# Mutating a nanobody against a DUF5659 protein

The target is a DUF5659 domain-containing protein from Lachnospiraceae.

Target sequence: MVSSNITGKKYDPASVAYIANIKQSYLYLRNNANLLDILYTNTKSGSLVFVFEKNDQLKELYELWNRHELV

Starting nanobody, numbered sequentially: EVQLVESGGGLVQAGGSLRLSCAASGRLDDIVAMGWFRQAPGKERTFVARIQLVVGVTYYADSVKGRFTISRDNAKNTVYLQMNSLKPEDTAIYYCAAGEASFGEDDFDYWGQGTQVTVSS

Structure prediction before any mutation:
């Protein structure tokens, strides 16, 4: 378990979803996905990764995103 | 778009080792997981190993635990599969995969062309 300094929530890093796409993360949040953390990474192109609870709601949002239907 | 290129396949004796490489290129900003799958002749493609690129957590199919190790080189956008104690049952085409968000073992968005691994008795 780790604790987020951003949200104050605890989570298992092996049991969560990581999303680097900013628009995708925004749309997940707009649709009430449970944000657990935001991480800074040493990637070339961007530094923020959004951490979400893995559940049936998030799977539905992921499927909508992949079909270009998430609003 | 993301391109994945596998290398390192070949013919090896049972009990031997091989190391597969997967070089990723293109738009990698959204890639959060990479993994390996394999397909034996006449069989469906099956999961082998996955690594979460953000925190480095690894997952393995039961059939390869303790023998195979997935690892990464962030500087080269490359993922490796170290295969030790190889058995004839490991003979397959090995595919690299990458995902923008993965909820299961087979939920990957991009796939490589595959590299053949043949383990002889």
């Amino acid at each position: 378990m780790v604790s987020s300094n951003i949200t104050g929530k605890k989570y298992d890093p092996a049991s969560v979803a990581y999303i680097a796409n900013i628009k995708q993360s925004y749309l997940y949040l707009r649709n009430n996905a449970n944000l657990l953390d935001i991480l800074y990474t040493n990637t070339k192109s961007g530094s923020l990764v959004f951490v979400f609870e893995k559940n049936d709601q998030l799977k539905e949002l992921y499927e909508l995103w992949n079909r270009h239907e998430l609003v | 778009e993301v391109q994945l290129v596998e290398s390192g396949g070949g013919l090896v004796q049972a009990g031997g080792s091989l190391r597969l490489s997967c070089a990723a290129s293109g738009r990698l900003d959204d890639i959060v997981a990479m993994g390996w799958f394999r397909q034996a002749p006449g069989k469906e493609r099956t999961f082998v190993a996955r690594i979460q690129l953000v925190v480095g957590v690894t997952y393995y199919a039961d059939s390869v635990k303790g023998r195979f190790t997935i690892s990464r080189d962030n500087a080269k956008n490359t993922v490796y599969l170290q295969m030790n104690s190889l058995k004839p049952e490991d003979t397959a085409i090995y595919y690299c995969a990458a995902g923008e968000a993965s909820f299961g073992e087979d939920d990957f968005d991009y796939w490589g062309q595959g590299t053949q691994v043949t383990v002889s008795s």

All structures and binding outcomes here are computed predictions, untested by experiment.

## 1. S102->Q + F103->Y + D107->F

In the binder's CDR3, S102 grazes target K54, F103 lies against target A17, K54, L58 and Y62, and D107 also meets Y62. The variant should bind less tightly than the starting nanobody, which remains the working design. No reliable binding mode emerges; three larger side chains may crowd the loop.

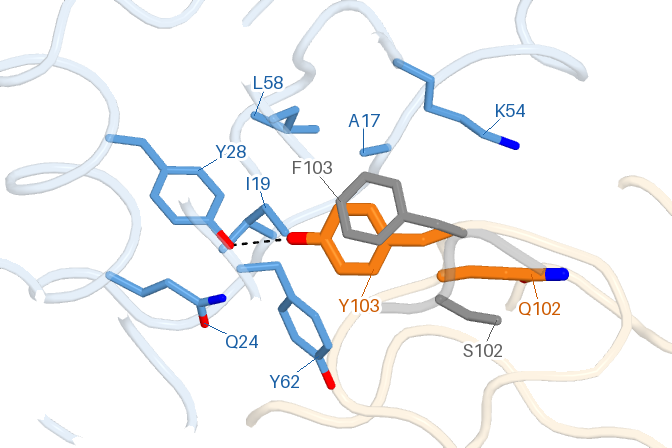
F103->Y and S102->Q near target A17, K54, L58 and Y62, with old side chains gray, new ones orange and target residues blue. Each close-up shows one of several predicted models, with close polar atoms joined by dashes; the text goes by what most predictions agree on, which may be fewer bonds.

## 2. V54->P + V57->P + D107->Q

In CDR2, binder V54 touches target Y18 and V49, and binder V57 touches target A14. D107 meets target Y62. With these mutations, the binder is predicted to underperform the working design. Its placement is uncertain, perhaps because proline restricts the backbone and could distort CDR2.

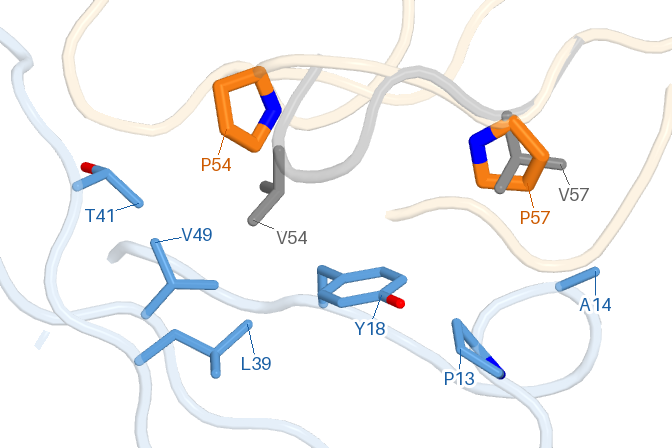
V54->P and V57->P, overlaid on the earlier pose, near target A14, Y18 and V49.

## 3. D29->W + D107->N + D109->V

Binder D29, in CDR1, hydrogen-bonds to target S45, while binder D107 touches target Y62 and D109 hydrogen-bonds to it. This combination is predicted to be detrimental to binding. The model finds no convincing complex, so any cost of removing three carboxylates remains conjecture.

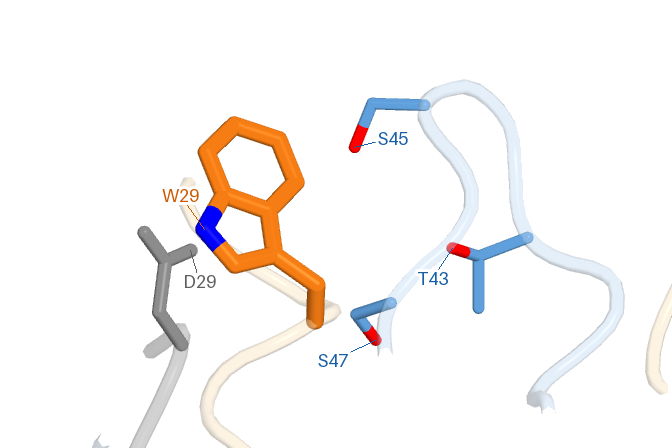
D29->W near target T43, S45 and S47.

## 4. D29->Y + V55->W + Y59->N

Binder D29 bonds to target S45. In CDR2, V55 rests against target Y18, and Y59 hydrogen-bonds to the backbone of target A14. These mutations compromise predicted affinity, and the docking is unreliable. Tryptophan may be too bulky beside Y18, or asparagine too short to reach A14.

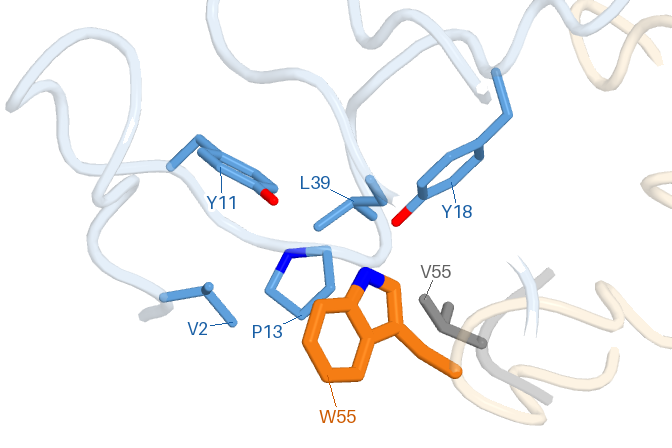
V55->W near target P13, Y18 and L39.

## 5. V55->Y + F103->D + D109->I

Binder V55 contacts target Y18, F103 sits among target A17, K54, L58 and Y62, and D109 bonds to Y62. When you make these mutations, predicted affinity falls. No trustworthy arrangement results. Replacing a ring with a small charged group plausibly leaves a largely nonpolar patch uncovered.

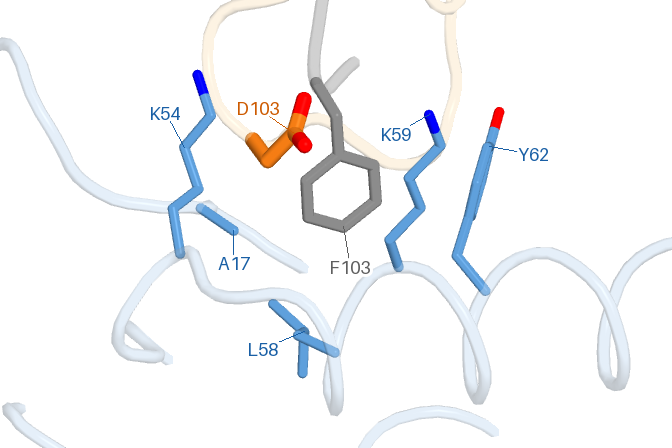
F103->D, overlaid on the earlier pose, near target A17, K54, L58 and Y62.

## 6. D30->T + Q52->K + D109->T

Binder D30, in CDR1, hydrogen-bonds to target N21; Q52, in CDR2, touches target Y18; and D109 bonds to target Y62. The resulting variant is a looser predicted binder than the working design. Its position is unresolved, though burying lysine's charge beside Y18 could be costly.

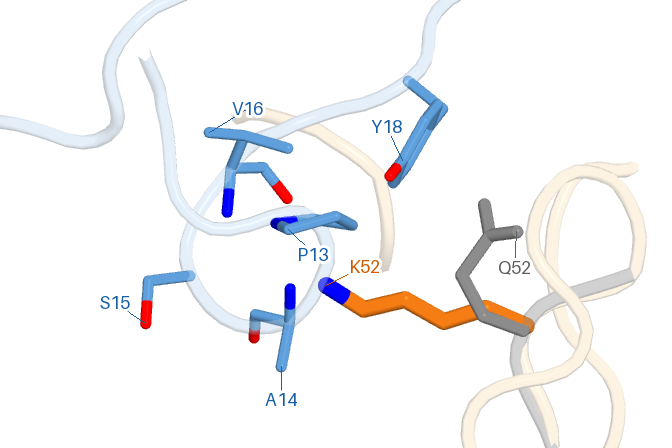
Q52->K, overlaid on the earlier pose, near target A14, V16 and Y18.

## 7. A101->G + F103->W + D109->S

All three binder residues meet target Y62, A101 through a backbone hydrogen bond and D109 through another hydrogen bond. F103 also touches target A17, K54 and L58. The variant should bind about as well as the working design, which we keep.

Binder G101 only brushes target Y18 and I19, and S109 has no steady partner, but W103 covers target K54, L58, K59 and Y62. New hydrogen bonds may compensate for the losses: binder S102 to target Y18 and K54, and binder D107 to Y62.

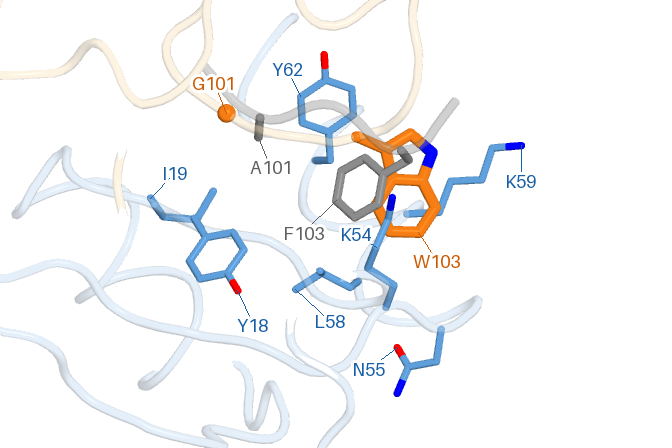
F103->W and A101->G near target Y18, K54, L58 and Y62.

## 8. V32->F + A101->E + D109->Q

Binder V32, in CDR1, touches target Y18, while A101 and D109 bond to target Y62. With these mutations, the modelled binder appears to underperform the working design. It has no dependable orientation; extra bulk at 32 or a buried charge at 101 might interfere.

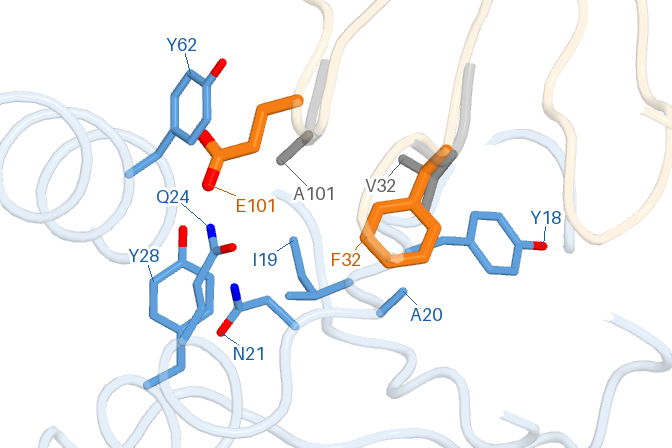
A101->E and V32->F, overlaid on the earlier pose, near target Y18, Q24 and Y62.

## 9. D30->Y + V32->F + Q52->G

Binder D30 bonds to target N21, and both V32 and Q52 contact target Y18. This set is predicted to harm binding, again without a credible complex. Sharing F32 with design 8 makes that ring a suspect, but glycine also removes a side chain beside Y18.

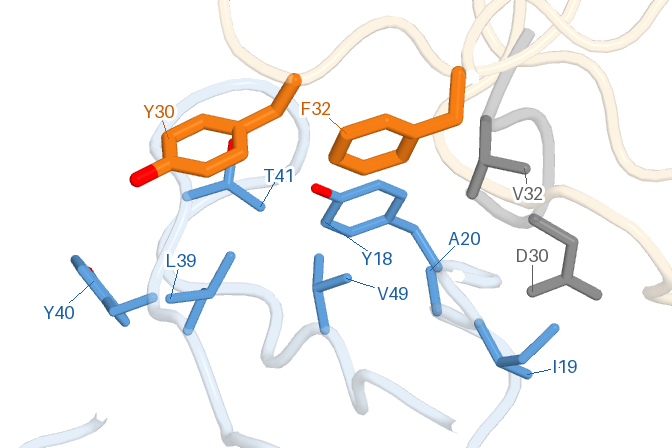
V32->F and D30->Y near target Y18, A20 and V49.

## 10. D29->H + D30->V + Y59->R

Binder D29, D30 and Y59 hydrogen-bond to target S45, N21 and the A14 backbone, respectively. These mutations spare predicted affinity, and the working design stays.

Binder H29 bonds through its backbone to target S47, while V30 and R59 merely skim target A20 and A14. Binder E100 now bonds to target N21, and S102 to the target's Y18 backbone. The original bonds therefore seem replaceable.

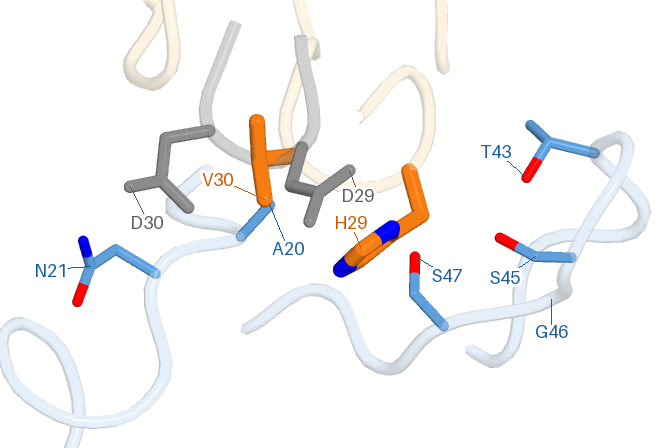
D29->H and D30->V near target A20, N21, S45 and S47.

## 11. A101->Q + F103->Y + F108->M

Binder A101 and F103 both contact target Y62, with F103 also reaching A17, K54 and L58. Binder F108 has no steady target partner. When you make these mutations, predicted affinity rises, giving a new working design.

Binder Q101 stays against target Y62 and hydrogen-bonds to target Q24 and N66. Y103 retains the old ring's contacts, adding target K59 and a bond from its backbone to K54. M108 remains unengaged. Elsewhere, binder D30 loses target N21, V32 shifts from target Y18 to V49, V54 gains target L39, and D29's backbone bonds to target S47.

Glutamine's long, neutral amide plausibly suits its polar partners. Y103 also appeared in design 1, so its value may depend on its neighbors.

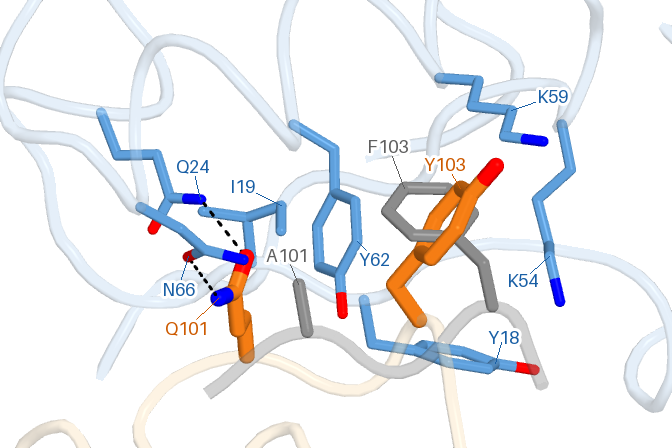
F103->Y and A101->Q near target Q24, K54, Y62 and N66.

## 12. L28->I + V54->I + Q101->N

Binder L28, in CDR1, has no steady contact. V54 meets target L39, T41 and V49, and Q101 bonds to target Q24 and N66. The result is about as tight a predicted binder as the working design, so design 11 stays.

Binder I28 remains unengaged, I54 turns to target Y18, and the shorter N101 touches target I19 without glutamine's bonds. Binder Y59 and Y103 lose hydrogen bonds too. Gains may offset this: binder V32 with target Y18, V55 with target P13, and E100 with target N21.

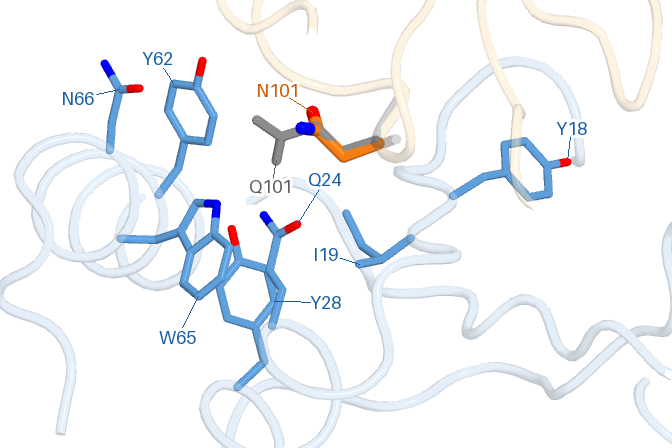
Q101->N near target I19, Q24, Y62 and N66.

## 13. S102->Q + Y103->R + G104->K

Binder S102 lies against target Y18, sharing a backbone-to-backbone hydrogen bond. Y103 occupies the patch around target L58 and Y62, and G104 has no steady contact. The variant should bind far less tightly than the working design.

No reliable complex forms in the model. Two positive charges near target K54 and K59 could be repelled, the aromatic ring is gone, and Q102, also present in design 1, may be too large.

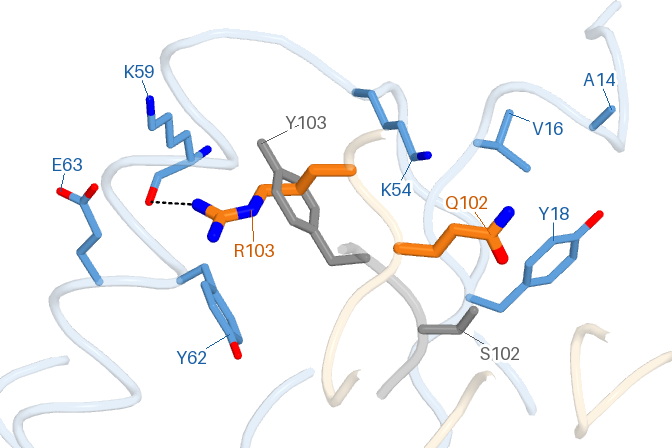
Y103->R and S102->Q near target Y18, K54, K59 and Y62.

## 14. D30->N + Q52->I + V54->I

Binder D30 touches target A20, Q52 touches target Y18, and V54 meets target L39, T41 and V49. With these mutations, the binder is predicted to outbind the working design by a wide margin, and replaces it.

Binder N30 only grazes A20, I52 and I54 keep their predecessors' partners, and binder S102 loses its packing against Y18. These contacts alone do not explain the gain. Isoleucines may bury the target's nonpolar strand surface better, although I54 brought no net gain in design 12's combination.

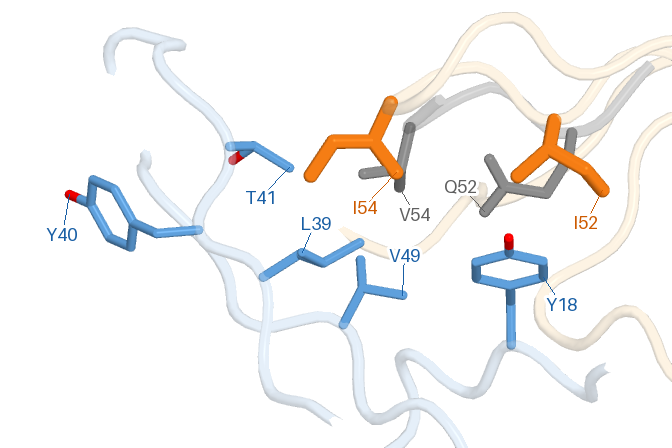
V54->I and Q52->I near target Y18, L39, T41 and V49.

## 15. A33->V + V55->T + S102->A

Binder A33, in CDR1, has no steady contact. V55 touches target Y18, and S102 bonds to that residue backbone to backbone. This combination is predicted to be roughly neutral, so design 14 stays.

Binder V33 remains unengaged, and T55, shaped much like valine, still meets Y18. A102 keeps the bond, which needs no serine hydroxyl, and nestles against Y18. Binder E100 loses a backbone bond to target A20, possibly cancelling any gain.

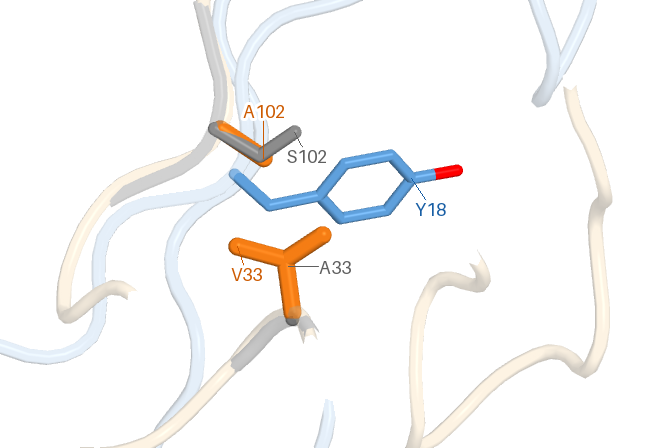
S102->A and A33->V near target Y18.

## 16. V55->T + S102->A + G104->S

Binder V55 and S102 again start out engaging target Y18, and G104 lacks a steady partner. These mutations boost predicted affinity and are carried forward.

Binder T55 and A102 behave as in design 15, and E100 again loses its bond to target A20. S104 brushes target Y62, and binder Y103 regains target A17. Since this variant differs from design 15 only at 33 and 104, either serine helps, perhaps by steadying CDR3, or keeping A33 does.

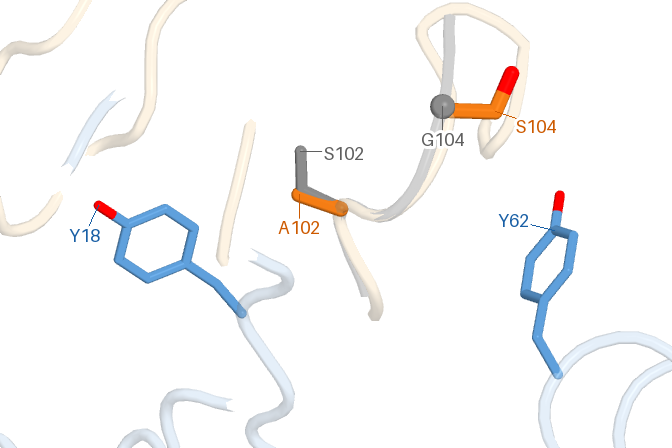
S102->A and G104->S near target Y18 and Y62.

## What the predictions favor

Design 16 is the best overall, with a confidently modelled interface and far better predicted binding than the start. It combines the mutations of designs 11, 14 and 16.

Final sequence: EVQLVESGGGLVQAGGSLRLSCAASGRLDNIVAMGWFRQAPGKERTFVARIILITGVTYYADSVKGRFTISRDNAKNTVYLQMNSLKPEDTAIYYCAAGEQAYSEDDMDYWGQGTQVTVSS

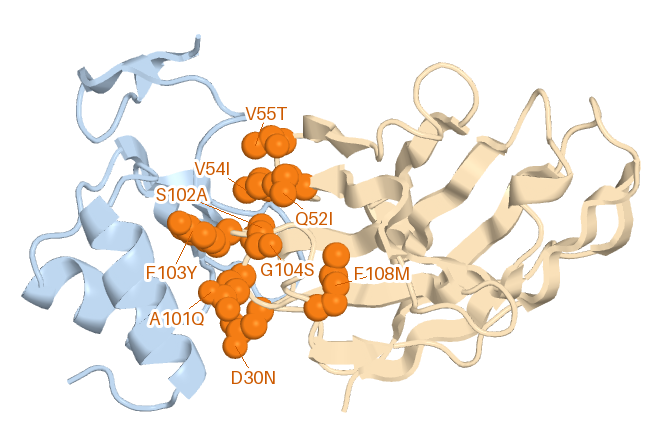
The final complex, with target pale blue, binder pale orange and side chains differing from the start as orange spheres.

Around target Y18, the predictions favor compact, uncharged binder residues: V32, I52, T55 and A102, the last also bonding through its backbone. Aliphatic I54 covers target L39, Y40 and T41, while binder V57 and Y59 hold the loop at target A14.

Around target Y62, they favor an aromatic at binder 103, spanning target K54, L58 and K59. Binder Q101 supplies an amide for target Q24 and N66, though those bonds seem replaceable, and binder D107 hydrogen-bonds to Y62.

They disfavor combinations containing CDR2 prolines, large rings at binder 32 or 55, glutamine at 102, or a charge at 103. Because mutations always came in groups, each individual preference remains an inference.